Researcher: A histidine sits at the edge of a largely hydrophobic, helical patch on our target, a response regulator transcription factor from an Anaerolineae bacterium. The binder is a 64-residue minibinder.

Target sequence: MSKVRVILADNESQVRQALHILLDHEMNMLVVGEASDAESLVEQTQISLPDLVLLDWELPGLSPTDPLSTLRSTCPNLQVIALSDWPGGQRQAIKAGANAFVSKVDSPERLLNALHAMDTKIKNS

Starting binder: MSEELKERLKEVDRVLFKLMMAPGKSRAKVAEEIENPELREAYKKGGVDGVFEVRQKMKEAASQ

Predicted structure:
Amino acid sequence: MSKVRVILADNESQVRQALHILLDHEMNMLVVGEASDAESLVEQTQISLPDLVLLDWELPGLSPTDPLSTLRSTCPNLQVIALSDWPGGQRQAIKAGANAFVSKVDSPERLLNALHAMDTKIKNS
Amino acid sequence: MSEELKERLKEVDRVLFKLMMAPGKSRAKVAEEIENPELREAYKKGGVDGVFEVRQKMKEAASQ
């Protein structure tokens, strides 16, 4: 089975670096791109055809009403873990089509659990 | 790398993850909750970069 191909999408380089550190412990994940805004995310998605995006829900340029449609026009099965420090964001992110939501202020184990669930889902699809 | 050093690196990486994912006022709250005194002191001296310095020194010590 091949590794899960991941894009890290957040406007803050420290956040992307934290995500890299976390994913270095995950043998089944390969970071294939990074994006600091929605335009770059669309471009990187087209270039690398990822399985999964770790997406800051406040990413600059992200559509407030239909944030995932452009990405999924290229990658229809794209899995998205939404990341936010806004506590009310989970319901909105899931309604908008995110596959999971993880708070940025939670422990890394919450994100690891979401990643493992995504790995299982992608491998079974 | 020894199992002891691997576990210490994981602890540092957990602290870094929390600090780096929670910017601004949330980061200050996360920093107050650091239980490891070496990492808490490193943060007081150099913020996130201070904790990265501890991480880098651990990795250098692990190199032959």
């Amino acid at each position: 089975m091949s590794k899960v191909r991941v894009i890290l999408a957040d406007n803050e380089s420290q956040v992307r670096q934290a995500l890299h550190i976390l994913l270095d412990h995950e043998m089944n994940m390969l970071v294939v791109g990074e994006a600091s805004d929605a335009e770059s995310l669309v471009e990187q998605t087209q270039i690398s055809l990822p399985d999964l995006v770790l997406l800051d829900w406040e990413l600059p340029g992200l559509s407030p009403t239909d944030p995932l449609s452009t990405l999924r026009s290229t990658c229809p099965n794209l899995q998205v873990i939404a990341l936010s420090d806004w506590p009310g964001g989970q319901r909105q992110a899931i309604k908008a089509g995110a596959n999971a939501f993880v708070s940025k202020v939670d422990s890394p184990e919450r994100l690891l659990n979401a990643l493992h669930a995504m790995d299982t889902k992608i491998k079974n699809s | 790398m020894s199992e002891e050093l691997k576990e210490r690196l994981k602890e540092v990486d957990r602290v870094l993850f929390k600090l780096m994912m929670a910017p601004g006022k949330s980061r200050a709250k996360v920093a107050e909750e650091i239980e490891n005194p070496e990492l808490r002191e490193a943060y007081k001296k150099g913020g996130v970069d201070g904790v990265f310095e501890v991480r880098q020194k651990m990795k250098e010590a692990a190199s032959q």

How do they meet?

Modeller: Every structure and every change in binding here is computed, not measured. On the binder's first helix, F17, M20 and M21 surround target A18, D13 hydrogen-bonds to that histidine, H25, and R14 forms a salt bridge with target E109. From the fourth helix, F52 rests against target Q17 and I21. Each round mutates the best design so far, the template.

Researcher: Does combining M21W, V48H and F52K improve predicted binding, or is it a liability?

Modeller: It's a severe liability. In the template, binder M21 nestles among target V15, A18, L19 and K104, F52 covers target I21, and V48 grazes target Q14. The variant cannot be placed reliably. Tryptophan may be too bulky, or lysine too polar, but the mutations aren't tested separately.

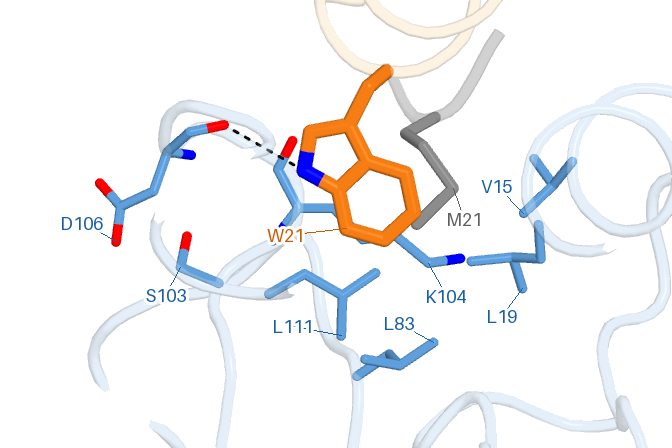
M21W, with the old side chain gray, the new one orange, and target residues including V15, L19 and K104 blue. In every panel, a dashed line is a polar contact in that particular model; the discussion ignores those that don't recur across predictions.

Researcher: Evaluate M20H: better binder, worse binder, or equivalent?

Modeller: Worse binder, by prediction. Binder M20 lies along target Q14, Q17 and A18, and with histidine no dependable arrangement emerges. A flexible, nonpolar chain probably follows that helical surface better than a rigid, polar ring.

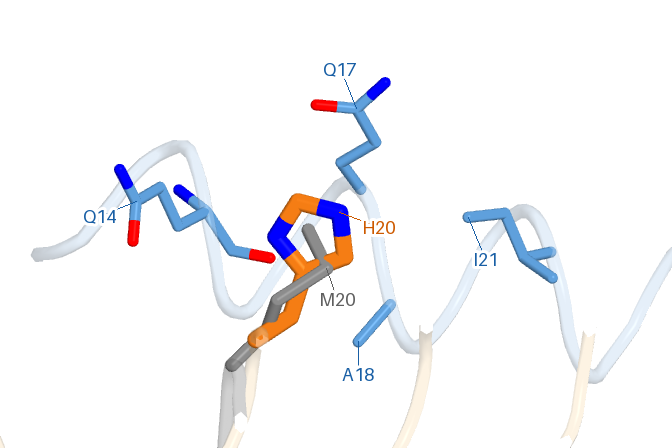
M20H beside target Q14, Q17, A18 and I21.

Researcher: Would you label D13S a gain, a loss, or neutral for binding?

Modeller: A large predicted gain, and it becomes the template. Serine keeps the hydrogen bond to target H25 and sits against that residue instead of target I21. Binder L16 now meets I21, R55 forms a salt bridge with target D24, and M20 gains a backbone hydrogen bond to target Q14, though binder R27 loses its bond there. The smaller, uncharged side chain may let the helices settle together more snugly.

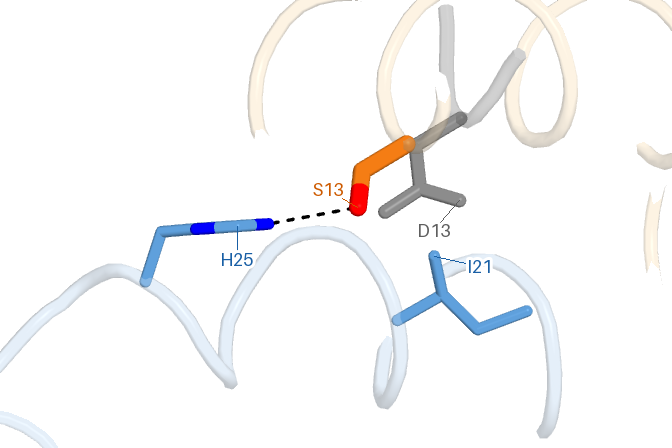
D13S beside target I21 and H25.

Researcher: How does L19R stack up against the template?

Modeller: Far behind it in predicted binding. Binder L19 only brushes target Q14, yet the arginine variant has no trustworthy placement. So light a contact doesn't explain the drop; a long, charged side chain might disturb the binder's own packing.

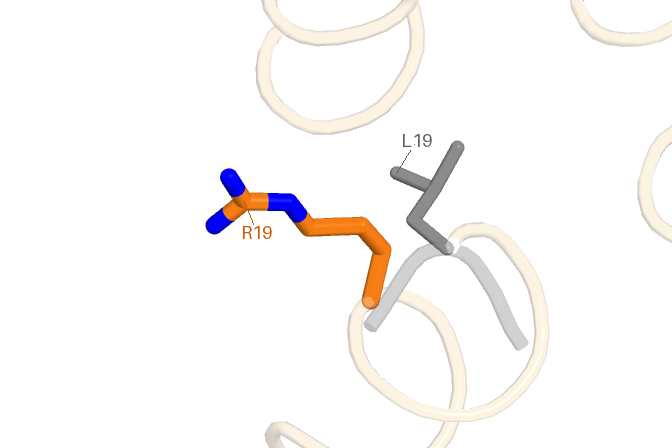
L19R, with no target residue near enough to draw.

Researcher: Does F52L improve binding, or is it a liability?

Modeller: It improves predicted binding and is carried forward. The phenylalanine, on the fourth helix, leans on target I21, whereas leucine just skims target Q17 and I21. Binder M20 also loses its backbone hydrogen bond to target Q14. These lighter contacts don't account for the improvement.

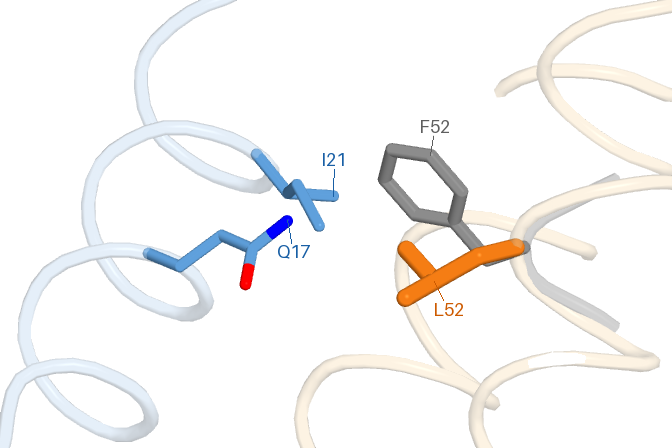
F52L beside target Q17 and I21.

Researcher: Is M21E a better binder, a worse one, or equivalent?

Modeller: A much worse one, as modelled. Binder M21 fits against target V15, A18 and K104, and glutamate leaves the complex uncertain. Although K104 offers an opposite charge, burying a carboxylate among nonpolar side chains probably costs too much.

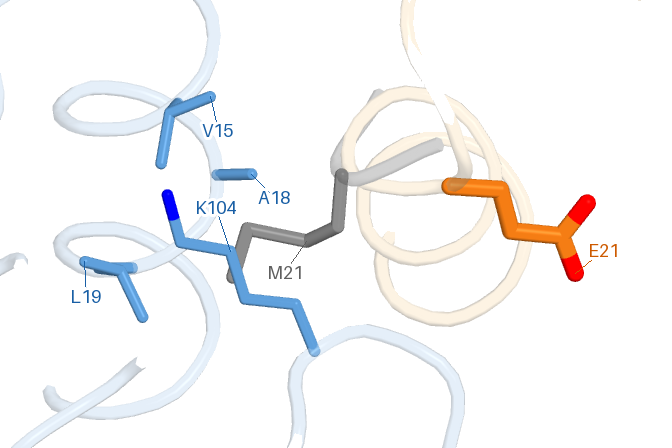
M21E among target V15, A18, L19 and K104.

Researcher: Label S13Y, M21L and L52D together: gain, loss, or neutral?

Modeller: A heavy predicted loss, with no reliable structure to inspect. Tyrosine could crowd target H25 where serine hydrogen-bonds, branched leucine could fit poorly in methionine's place by target V15 and A18, and aspartate brings charge near target I21. Any of these could be responsible.

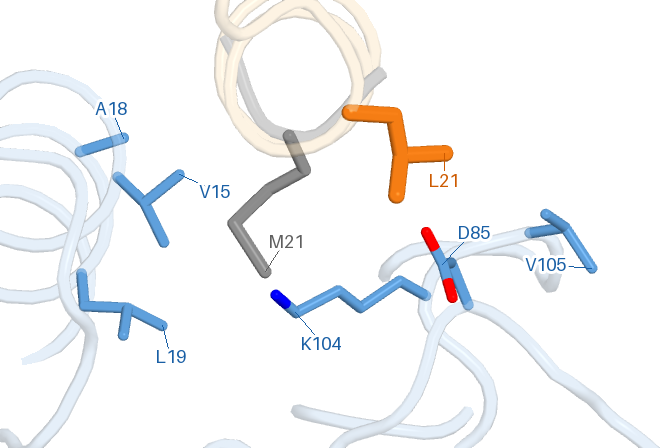
M21L with nearby target residues including V15, A18, L19 and K104.

Researcher: Where does F17K stand against the template?

Modeller: Far behind it, the prediction says. Binder F17 occupies the middle of the patch, touching target A18, L19, L22, P108 and L111. With lysine, the binder finds no convincing position, plausibly because a charged tip cannot replace an aromatic ring in such greasy surroundings.

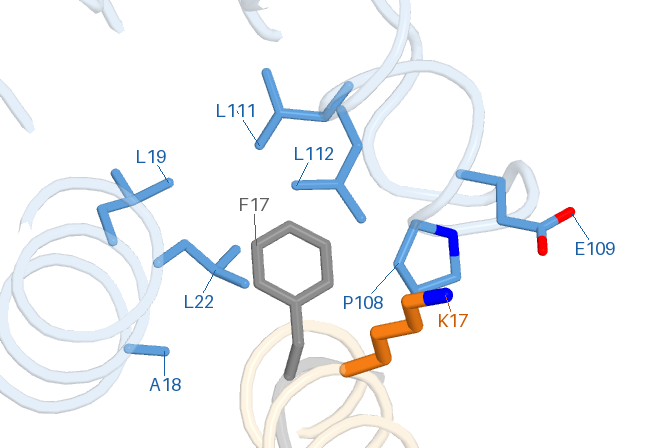
F17K amid target residues including A18, L22, P108 and L111.

Researcher: Does K59R help binding, or hurt it?

Modeller: Neither; it's predicted to be neutral, so the template keeps lysine. Both side chains reach from the fourth helix to form a salt bridge with target D24, as expected of a swap that preserves positive charge.

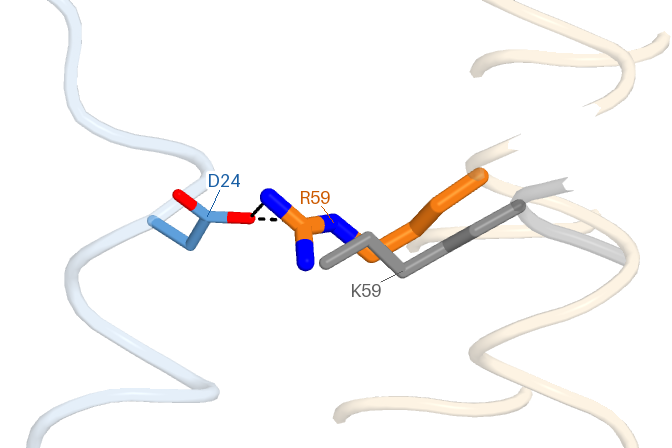
K59R beside target D24.

Researcher: Evaluate P23N, V48I and R55S together: better, worse, or equivalent?

Modeller: Far worse in computed binding. Binder P23, in a loop, rests on target V105, and R55 lies against target I21 while pairing with D24; neither replacement holds a contact. Isoleucine at 48 grazes target Q14 as valine does. Elsewhere, binder K10 and R14 pick up target E26, K10 leaves target H25, S13 loses its hydrogen bond there, and F17 leaves target A18. That suggests a shifted binder, though no single mutation can take the blame.

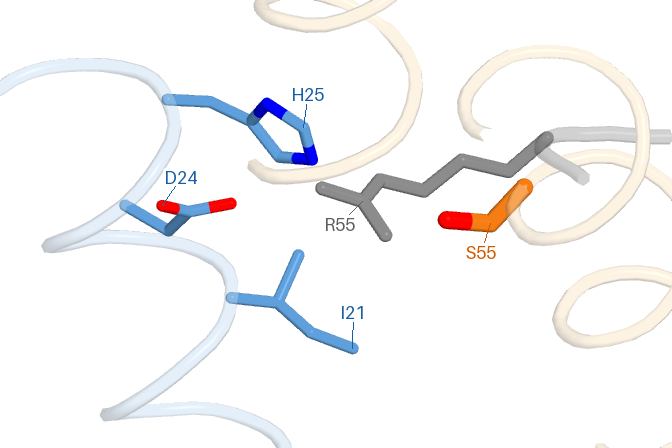
R55S beside target I21, D24 and H25.

Researcher: Is the combination of R14Y, V54I and K59L a gain, a loss, or neutral?

Modeller: A predicted gain, and all three enter the template. Tyrosine gives up arginine's salt bridge but spreads across target L22, P108, E109 and L112, and binder M21 regains target L19. On the fourth helix, position 54 has no lasting target contact either way, and L59 drops the salt bridge to target D24. Broader nonpolar packing may outweigh the lost charge pairs, but the credit belongs to the set.

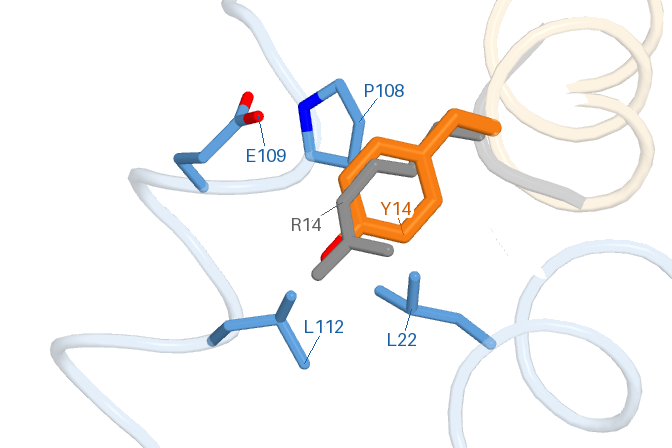
R14Y beside target L22, P108, E109 and L112.

Researcher: How does R55P compare with this template?

Modeller: Far behind it on modelled binding. Proline still touches target I21 but cannot pair with D24, and it probably distorts the fourth helix. The first helix's contacts change too: S13 trades target H25 for L22, F17 leaves target A18, and K10 and M20 pick up target E26 and V15, respectively. Both variants lacking R55 thus lose the hydrogen bond to H25, suggesting that this arginine helps keep the binder aligned.

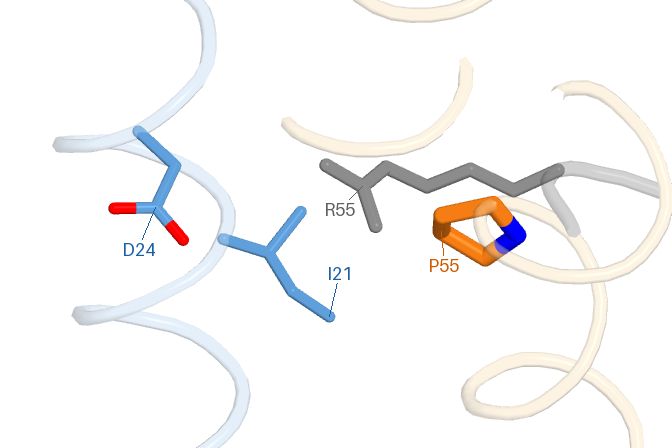
R55P beside target I21 and D24.

Researcher: Is L19I an improvement, or a liability?

Modeller: Neither; predicted binding holds steady, and leucine stays. Neither residue at binder position 19 engages the target consistently. Given the earlier arginine result, this spot may simply need to be nonpolar.

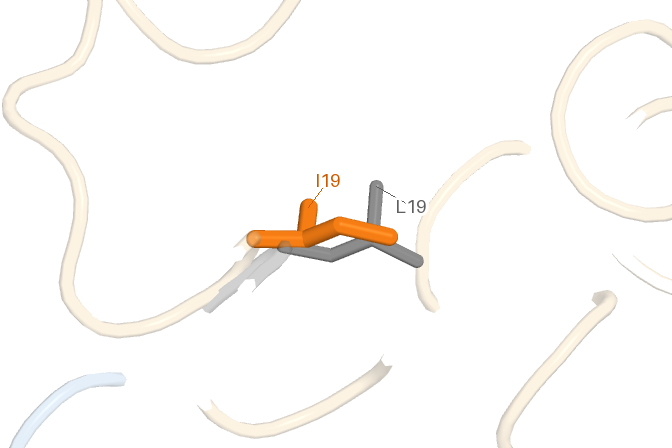
L19I, with no target residue within drawing range.

Researcher: Does S63A make a better binder, a worse one, or an equivalent one?

Modeller: Equivalent, by prediction, and it isn't adopted. This position lies at the end of the fourth helix, where neither serine nor alanine makes lasting contact with the target.

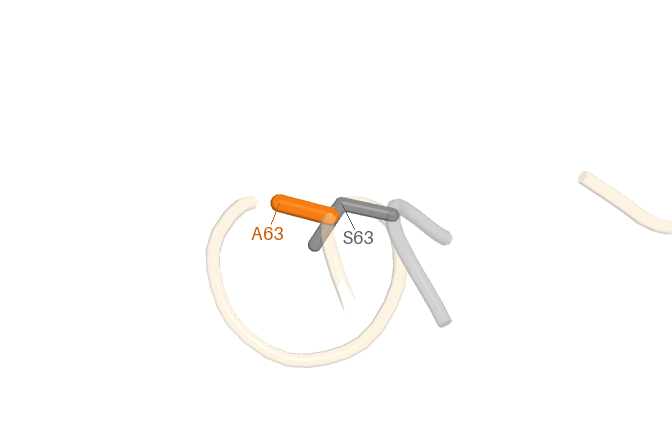
S63A, with no target residue close enough to show.

Researcher: Which label fits V15T: gain, loss, or neutral?

Modeller: Neutral in the prediction, so valine remains. Binder V15 is on the first helix but has no stable hold on the target, and neither does threonine, which adds a hydroxyl while keeping nearly the same shape.

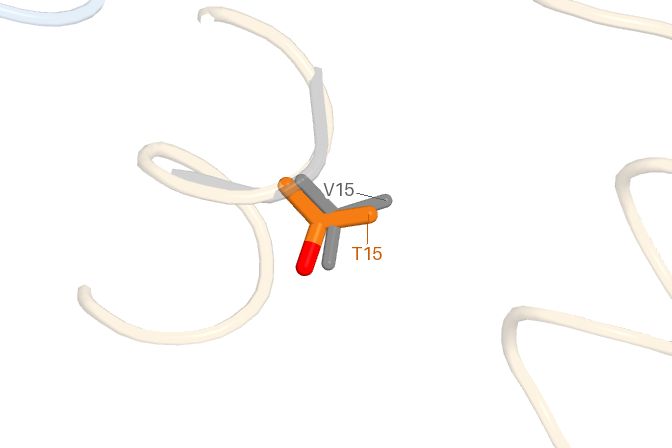
V15T, with no target residue near enough to appear.

Researcher: How does Y14K stack up against the template?

Modeller: Roughly level in predicted binding, and tyrosine is retained. Lysine keeps contact with target P108 and E109 and adds a salt bridge to the latter, but gives up target L22 and L112, while binder M21 loses target L19. Charge pairing seems able to stand in for wider packing here, so the earlier gain need not depend on an aromatic ring.

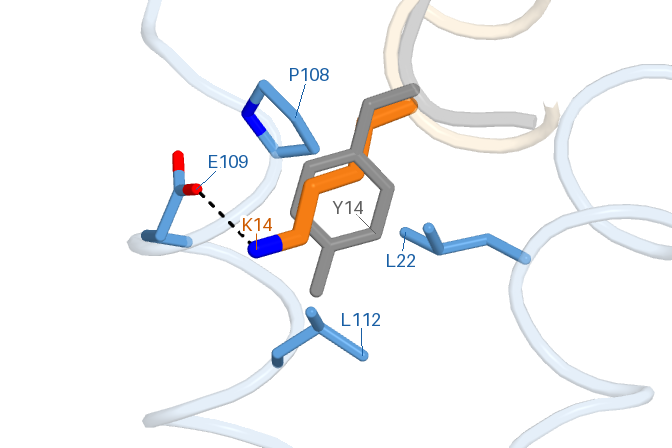
Y14K beside target L22, P108, E109 and L112.

Researcher: Does R27S improve binding, or weaken it?

Modeller: Neither; it's computed as neutral, and the template is unchanged. Binder R27, on the second helix, hydrogen-bonds to target Q14, and serine lets that go. The bond appears dispensable, perhaps because water can satisfy the glutamine instead.

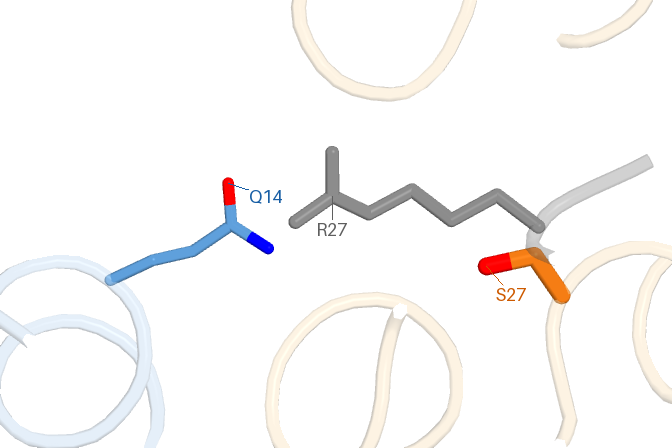
R27S beside target Q14.

Researcher: Evaluate L9Q: better, worse, or equivalent?

Modeller: Equivalent in modelled binding, so leucine is kept. Binder L9 rests against target H25, while glutamine makes only a glancing touch. This contact at the rim apparently contributes little.

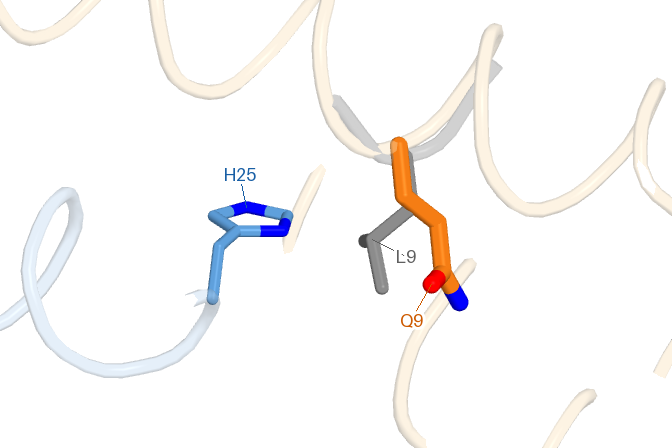
L9Q beside target H25.

Researcher: Which design comes out best overall?

Modeller: The one carrying D13S, R14Y, F52L, V54I and K59L. It has a confidently modelled interface and is predicted to bind far better than the starting design.

Its sequence: MSEELKERLKEVSYVLFKLMMAPGKSRAKVAEEIENPELREAYKKGGVDGVLEIRQKMLEAASQ

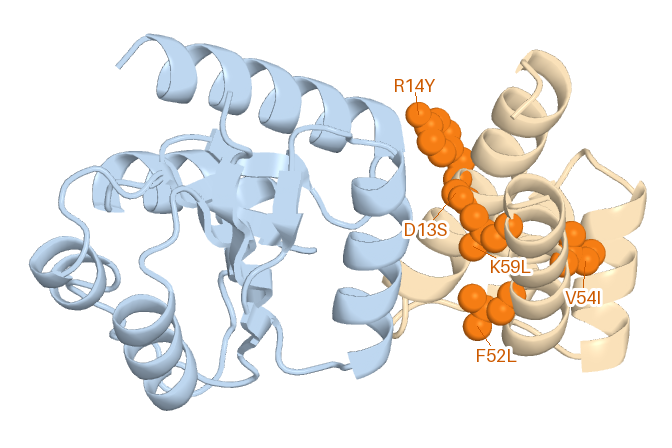
The whole final complex, with the target pale blue, the binder pale orange, and side chains that differ from the start as orange spheres.

Researcher: So what does this target want from a binder?

Modeller: The predictions favor a nonpolar core on the binder's first helix: phenylalanine at 17 against target A18, L22, P108 and L111, methionine at 20 along target Q14, Q17, A18 and I21, and methionine at 21 among target V15, A18, L19 and K104.

Around that core, they favor a small, neutral hydrogen-bonding residue at 13 for target H25, and arginine at 55 to cover target I21 and pair with D24. Binder position 14 accepts either tyrosine for packing or lysine for target E109, and leucine outperforms phenylalanine at 52. Binder positions 9, 15, 27, 59 and 63 tolerate the substitutions tried.

They argue against lysine at binder position 17, glutamate at 21, histidine at 20 and proline at 55. Binder position 19 is also best kept nonpolar, even though it hardly meets the target.